Researcher: The target is a DUF721 domain-containing protein.

Target sequence: MMFSMKDLLPDSLRRAHITEQVAIVRALEGANRAIAQALPAGHGGDARAVSLREGTITVACLNSPAMHVISRKEIELVTAALREAPKADIRHVRVRLVQRLGGGDDVIE

Starting minibinder: SKKKRIEKMLEKIAKLRGKELKEAEKEGDKEGIKKIKKSTINLFELIAKKYKLPSMESFLKSVKDDAIKGSVEAFLEALAAAIKVAKFELQ

A model of the two together, with the target as the first chain:
């Protein structure tokens, strides 16, 4: 059984992309565990790490108290994310205020 | 104390990242080693900035490129030196 030549040529790029996407998912899972530990009991749903792009984890927060808590925990979030994805490019955390954690595009500046 | 917490944080990061570096070395993953080194230095820089440790920050800047290019052992020695600088600065 043989792979086609087409599949062989892009395969290393395809695998690198999949590996990167899996690392992003694992990193965000680690960051979200750190968020749950940082937020007061009953408020774990007030913030969520939603993306990793160009070395920055974006945390969507539903309110200003959550933003304040998370903005003070950059080291903890980056450390937790790197524990799950040791080779990922993770350098910073950015918080933003949103109306919904489910991926709405509303950004309050 | 706060000073002891910062020192323990640095030592814990160095230990955990050192384990990841040695594992990547066993795998022969040269690019992974480089990535782990860069992200570890970045974590130390975040700590230096948050807790206002300019001597530690300056030391890291002075050794960063050589520490990344060097052996895993030399990198770990650079981290240990950075922690020493932080300890003196926290006194």
């Amino acid at each position: 059984m043989m792979f086609s030549m087409k599949d062989l040529l892009p395969d290393s790029l395809r695998r690198a992309h999949i590996t990167e996407q899996v690392a992003i998912v694992r990193a965000l899972e680690g960051a979200n565990r750190a968020i749950a530990q940082a937020l007061p009991a009953g408020h774990g749903g007030d913030a969520r790490a939603v993306s990793l792009r160009e070395g920055t984890i974006t945390v969507a927060c539903l309110n200003s108290p959550a933003m304040h808590v998370i903005s003070r925990k950059e080291i903890e979030l980056v450390t937790a994310a790197l524990r799950e994805a040791p080779k990922a490019d993770i350098r910073h955390v950015r918080v933003r205020l949103v109306q919904r954690l489910g991926g709405g595009d509303d950004v309050i500046e | 104390s706060k000073k002891k917490r910062i020192e323990k944080m640095l030592e814990k990061i160095a230990k955990l990242r050192g384990k990841e570096l040695k594992e990547a070395e066993k795998e022969g993953d040269k690019e992974g080693i480089k990535k782990i080194k860069k992200s570890t230095i970045n974590l130390f820089e975040l700590i230096a900035k948050k807790y206002k440790l300019p001597s530690m920050e300056s030391f890291l800047k002075s050794v960063k490129d050589d520490a990344i290019k060097g052996s895993v052992e030399a990198f770990l020695e650079a981290l240990a030196a950075a922690i020493k600088v932080a300890k003196f600065e926290l006194q």

Modeller: All structures and binding changes here are computed predictions, not lab measurements.

Researcher: What does swapping the binder's Tyr51 to Lys, in helix 2, do?

Modeller: It is predicted to be very harmful. Tyr51 only grazes target Ile75, yet with Lys the binder has no reliable placement. So slight a contact does not explain the loss. The starting design remains the reference, the design on which swaps are made.

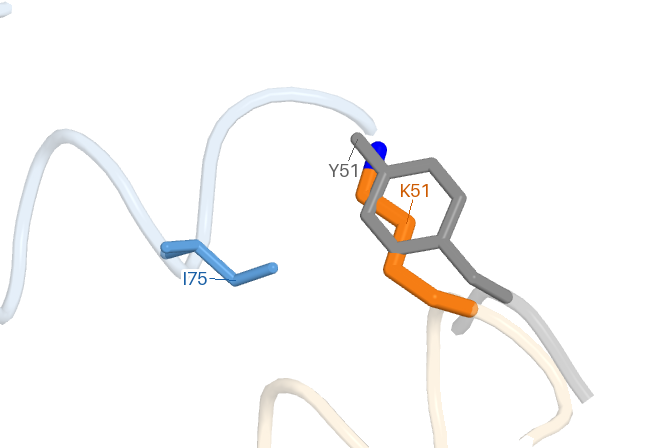
Binder Tyr51 to Lys beside target Ile75, with the old side chain gray, the new one orange and the target's residues blue. Here and below, any dashes link polar atoms that lie close in one sampled model; the text goes by what most predictions agree on, which may be fewer bonds.

Researcher: And Leu43 to Arg with Leu46 to Ile, in the same helix?

Modeller: Predicted binding is greatly reduced, with no dependable pose. In the reference, Leu43 rests on target Val78 and Leu82, and Leu46 on target Glu74 and Ile75. A charged Arg probably suits that largely hydrophobic surface poorly, though the swaps are not separated.

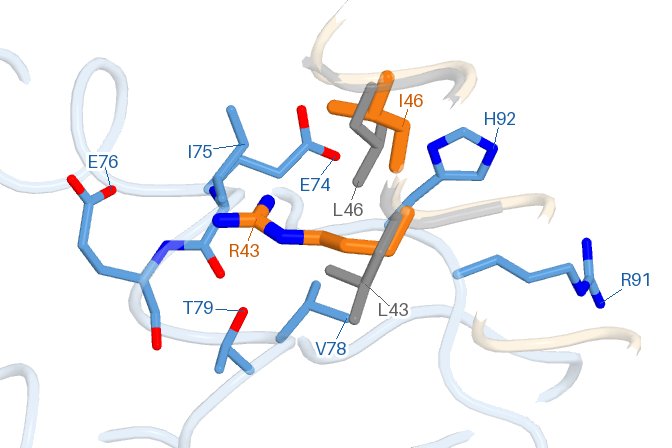
Leu43 to Arg and Leu46 to Ile, laid onto the reference pose near target Glu74, Ile75 and Val78.

Researcher: What about Lys37 to Met, also in helix 2?

Modeller: The predicted effect is positive, and this variant becomes the reference. Neither side chain touches the target steadily, but binder Leu43 trades target Leu82 for Thr79. The benefit may be indirect, as the contacts offer no clear cause.

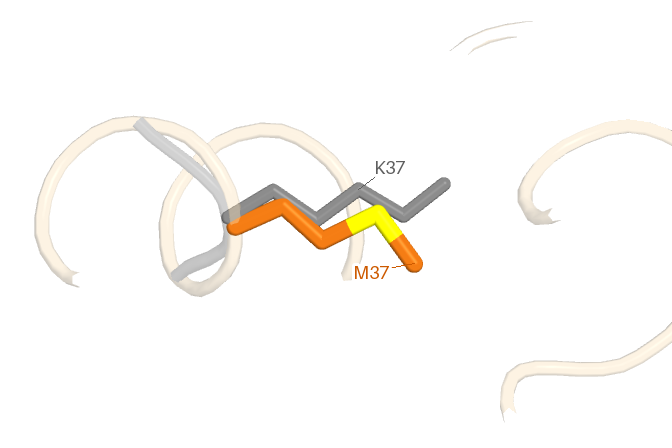
Lys37 to Met, with no target residue close enough to draw.

Researcher: How do Glu20 to Phe, Ile41 to Phe and Ser62 to Lys fare, in helices 1, 2 and 3?

Modeller: Predicted binding is essentially unchanged, so the reference stays. Phe20 lies against target Pro86 as Glu did, while positions 41 and 62 make no lasting contact. Binder Arg17 and Ile36 gain packing on that proline, but losses include Glu27's salt bridge to target Lys87 and Asn42's hydrogen bond to target Arg91. These shifts may cancel out.

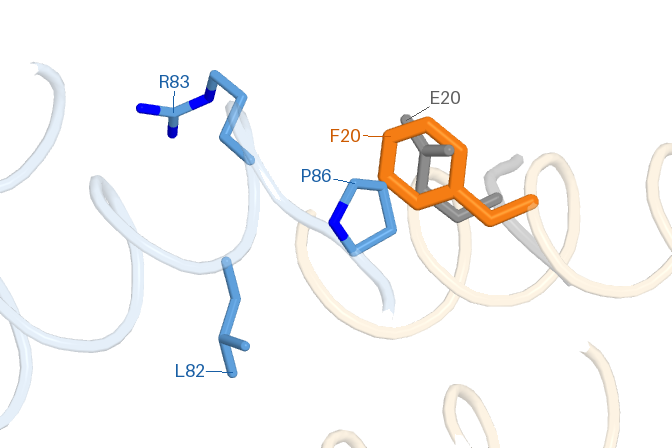
Glu20 to Phe near target Leu82, Arg83 and Pro86.

Researcher: What about Asp29 to Gln, in a loop, with Leu46 to Phe?

Modeller: This is expected to be a much weaker binder, and its placement is uncertain. Neutral Gln cannot keep Asp29's salt bridge to target Lys87, and Phe may be too bulky where Leu46 meets target Glu74. Either could be responsible.

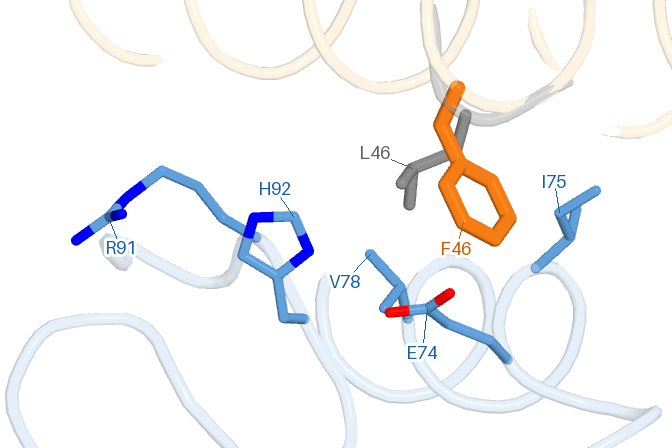
Leu46 to Phe, laid onto the reference pose near target Glu74, Ile75 and Val78.

Researcher: And Glu20 to Phe by itself?

Modeller: It is predicted to be harmful and is not kept. The ring reaches target Arg83 as well as Pro86, and binder Arg17 and Leu43 gain contacts with target Leu82. Those additions do not explain the decline, though losing a negative charge near target Arg83 might matter.

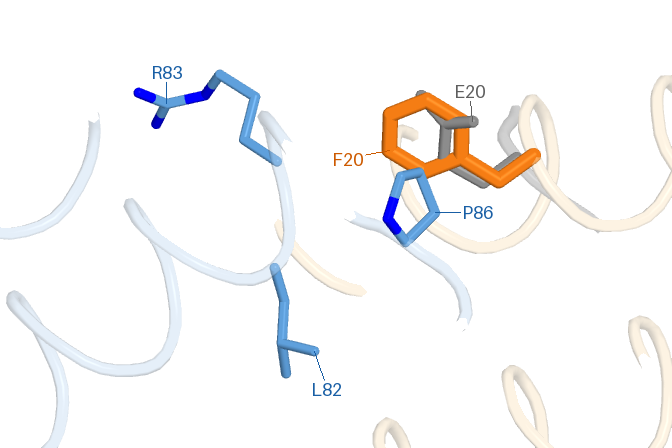
Glu20 to Phe beside target Leu82, Arg83 and Pro86.

Researcher: What follows from Arg17 to Trp and Glu20 to Ile in helix 1, plus Ser39 to Tyr in helix 2?

Modeller: The predicted effect is strongly negative, leaving no convincing pose. Arg17 and Ser39 both sit against target Leu82, and Arg17 hydrogen-bonds to the backbone of target Pro86, the residue Glu20 leans on. Large rings could crowd this area and break that bond, but no single swap can be blamed.

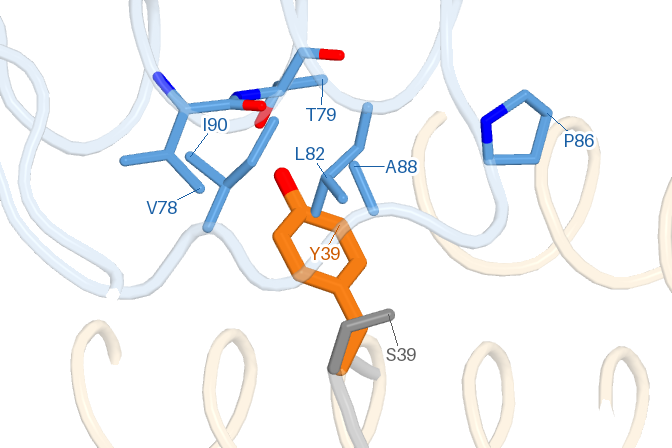
Ser39 to Tyr, laid onto the reference pose near target Leu82, Pro86 and Ile90.

Researcher: How about Arg17 to Phe, Leu43 to Ser and Leu46 to Phe?

Modeller: Together they are predicted to be very harmful, and the binder finds no clear position. Phe cannot make Arg17's side-chain hydrogen bond, Ser offers little to replace Leu43's packing on target Val78 and Thr79, and position 46 grows beside target Glu74. Any of these may contribute.

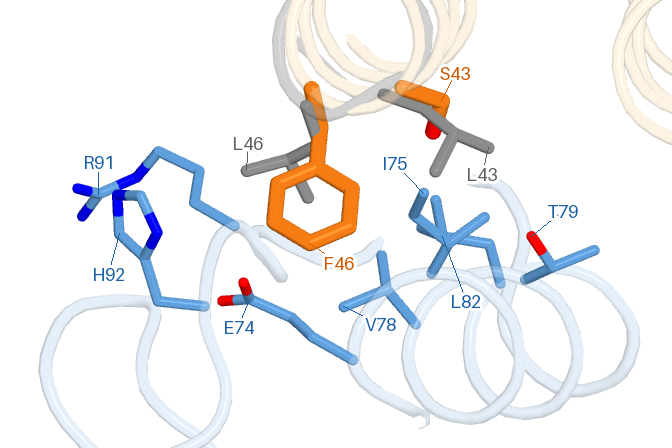
Leu43 to Ser and Leu46 to Phe, laid onto the reference pose near target Glu74, Val78 and Thr79.

Researcher: And Glu20 to Gln with Ile47 to Arg and Lys50 to Arg, the latter two in helix 2?

Modeller: Predicted binding is sharply reduced, with no trustworthy pose. Ile47 and Lys50 cover target Ile75, and Lys50 hydrogen-bonds to the backbone of target Arg72. Replacing hydrophobic Ile with a charge is a plausible cause, although Arg50, or Gln20 by target Pro86, could share the blame.

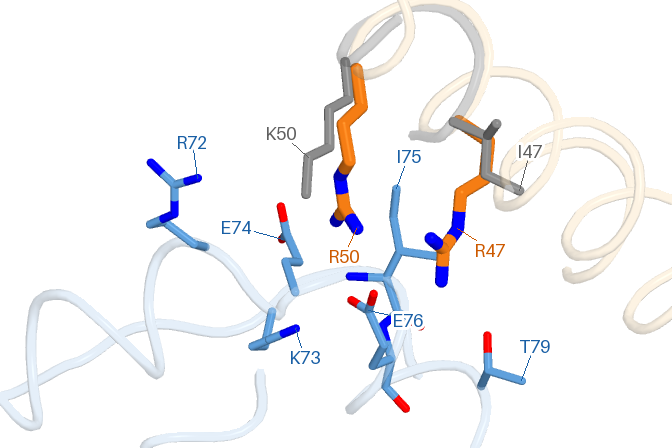
Ile47 to Arg and Lys50 to Arg, laid onto the reference pose near target Arg72 and Ile75.

Researcher: What do Leu16 to Glu in helix 1 and Leu76 to Phe in helix 4 do?

Modeller: Predicted binding is improved, and both join Met37 in the reference. Leu16 only brushes target Arg83, whereas Glu forms a salt bridge with it. Binder position 76 has no steady target contact either way. Elsewhere, Leu43 moves from target Thr79 back to Leu82, and Leu46 picks up target Ile75. The new charge pair is the likeliest explanation, but it is not tested alone.

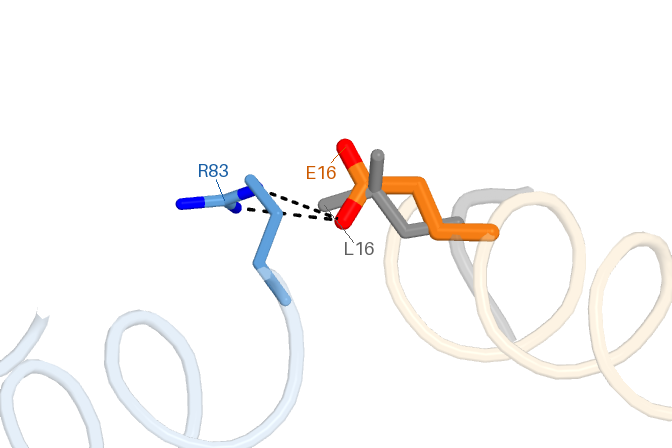
Leu16 to Glu beside target Arg83.

Researcher: What about Glu20 to Phe with Ser39 to Pro?

Modeller: A far weaker binder is expected, with no settled placement. Glu20 contacts target Pro86, and Ser39 meets target Leu82 from within helix 2. Proline lacks the backbone hydrogen that a helix relies on, so it may distort this stretch, adding to any cost of Phe20.

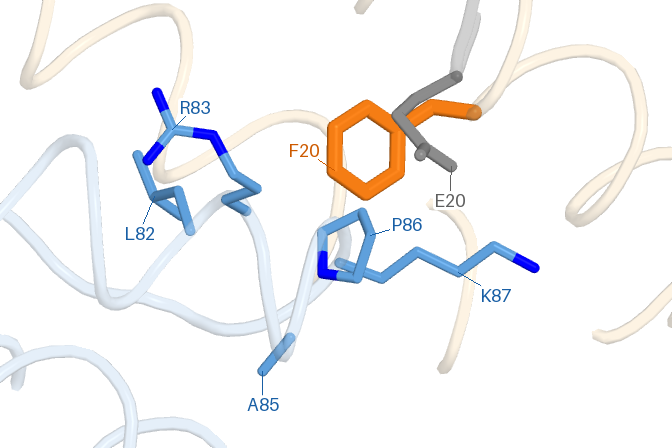
Glu20 to Phe, laid onto the reference pose near target Leu82, Arg83 and Pro86.

Researcher: And Arg17 to Leu with Asn42 to Ser, in helices 1 and 2?

Modeller: The pair is predicted to be very harmful, and no reliable pose emerges. In this reference, Arg17 hydrogen-bonds to the target backbone at Leu82 and Pro86, and Asn42 does so at Arg91. Leu has no polar group and Ser may be too short, so both anchors are probably at risk.

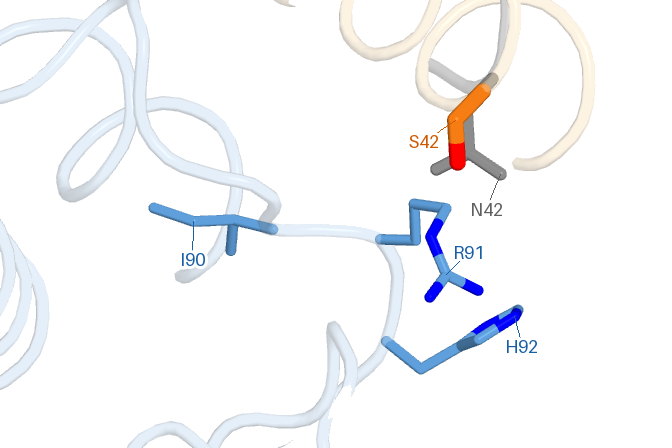
Asn42 to Ser near target Ile90, Arg91 and His92.

Researcher: How does Lys12 to Glu, in helix 1, fare with Ser39 to Pro and Ser62 to Lys?

Modeller: The predicted effect is heavily negative, and the pose is uncertain. Lys12 sits near the similarly charged target Arg83, so Glu might seem suitable, and Ser62 has no steady target contact. Both variants containing Pro39 fare badly, which suggests that disturbing the helix by target Leu82 outweighs any benefit.

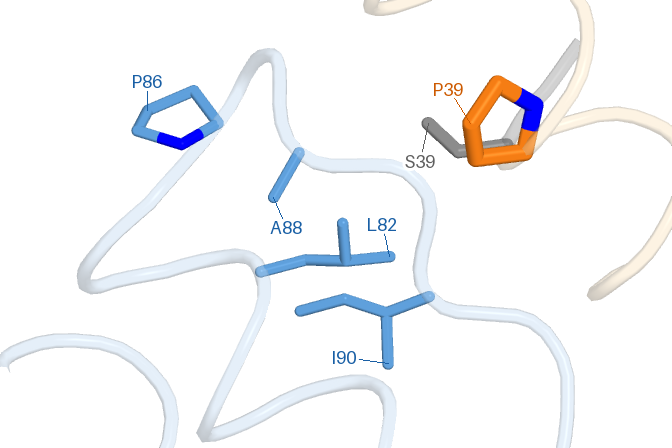
Ser39 to Pro, laid onto the reference pose near target Leu82, Pro86 and Ile90.

Researcher: What about Ala24 to Ile, in helix 1, with Asp29 to Tyr?

Modeller: Predicted binding is much reduced, without a well-defined pose. Ala24 lightly touches target Lys87, while Asp29 pairs with its charge. Both variants that replace Asp29 do poorly, hinting that this salt bridge matters, though each carries another swap, and crowding is also possible here.

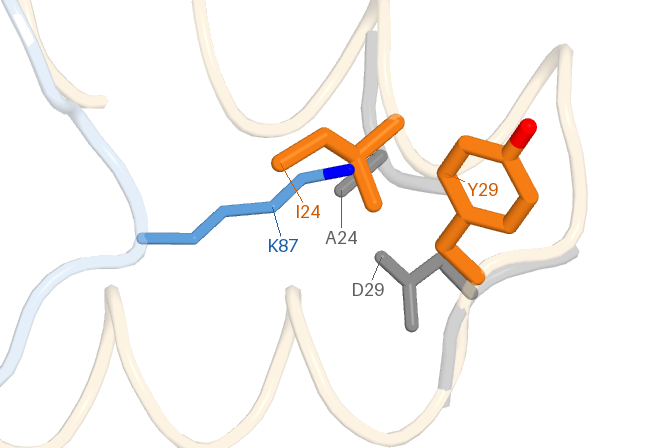
Ala24 to Ile and Asp29 to Tyr, laid onto the reference pose beside target Lys87.

Researcher: And Arg17 to Met alone?

Modeller: That is expected to be a weaker binder. Met merely skims target Pro86, giving up Arg's hydrogen bonds to the target backbone and its packing on target Leu82. Because this swap stands alone, it suggests that a long, flexible side chain is not enough without Arg's hydrogen-bonding tip.

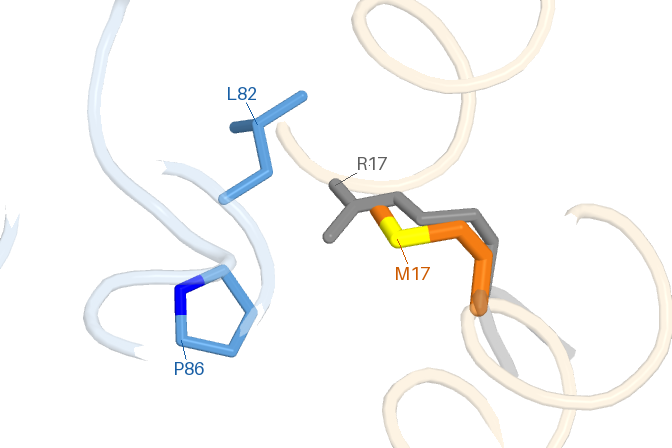
Arg17 to Met near target Leu82 and Pro86.

Researcher: What happens when Glu20 to Phe comes with Ser55 to Lys and Asp66 to Ala, both in helix 3?

Modeller: The combination is predicted to be helpful, and all three enter the reference. Phe20 adds target Arg83 to the existing Pro86 contact, Glu16 now also packs against that arginine, and Lys12's like charge is no longer close to it. Positions 55 and 66 have no steady target contact before or after. Since Phe20 alone is predicted to hurt an earlier reference, context seems to matter: Glu16 may now supply the negative charge, or the helix 3 swaps may help indirectly.

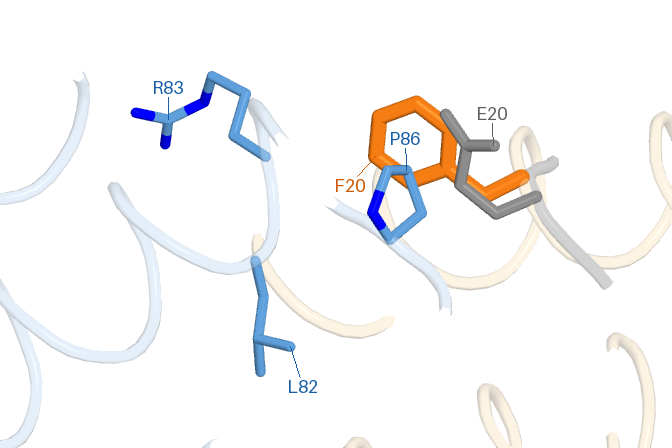
Glu20 to Phe with target Leu82, Arg83 and Pro86.

Researcher: And Ala24 to Gly?

Modeller: The predicted effect is negative, so Ala stays. Its faint contact with target Lys87 disappears, and flexible Gly may also loosen helix 1.

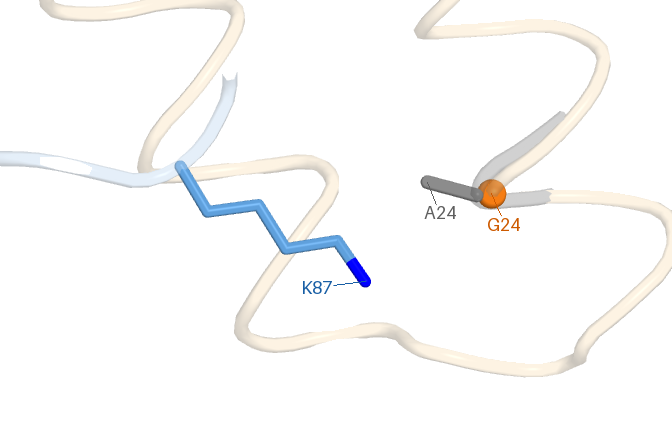
Ala24 to Gly beside target Lys87.

Researcher: Which design comes out best overall?

Modeller: The one carrying Leu16 to Glu, Glu20 to Phe, Lys37 to Met, Ser55 to Lys, Asp66 to Ala and Leu76 to Phe. It is expected to be a much stronger binder than the start, and its interface is modelled with confidence.

Final sequence: SKKKRIEKMLEKIAKERGKFLKEAEKEGDKEGIKKIMKSTINLFELIAKKYKLPKMESFLKSVKDAAIKGSVEAFFEALAAAIKVAKFELQ

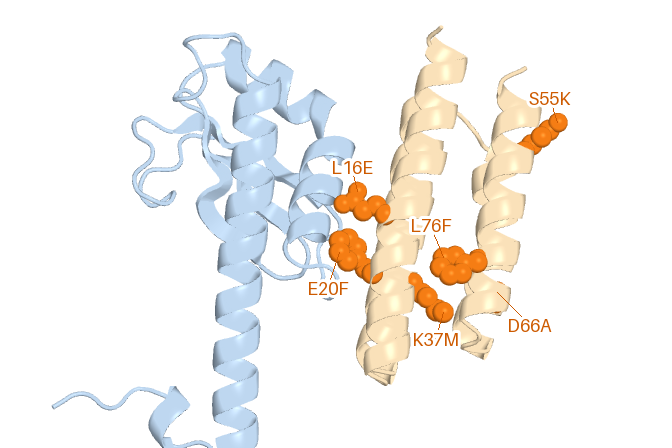
The whole final complex, with the target pale blue, the binder pale orange and side chains that differ from the start as orange spheres.

Researcher: What does this target want from a binder?

Modeller: The predictions favor aliphatic side chains at binder positions 43, 46 and 47, lying along the target helix from Glu74 to Leu82. Around them, they favor hydrogen-bond donors that reach the target backbone: Arg17 to Leu82 and Pro86, Asn42 to Arg91, and Lys50 to Arg72. Of all these, only Arg17 is tested alone. Acidic binder residues meet the target's positive charges, with Glu16 at Arg83, and Glu27 and Asp29 at Lys87. Binder Phe20 can cover target Arg83 and Pro86, but its value appears to depend on the other swaps.

The predictions argue against Met17, Gly24 and Lys51 in the binder. Less directly, from combined swaps, they disfavor charge at 43 or 47, proline or a large ring at 39, Phe at 46, and loss of the acid at 29.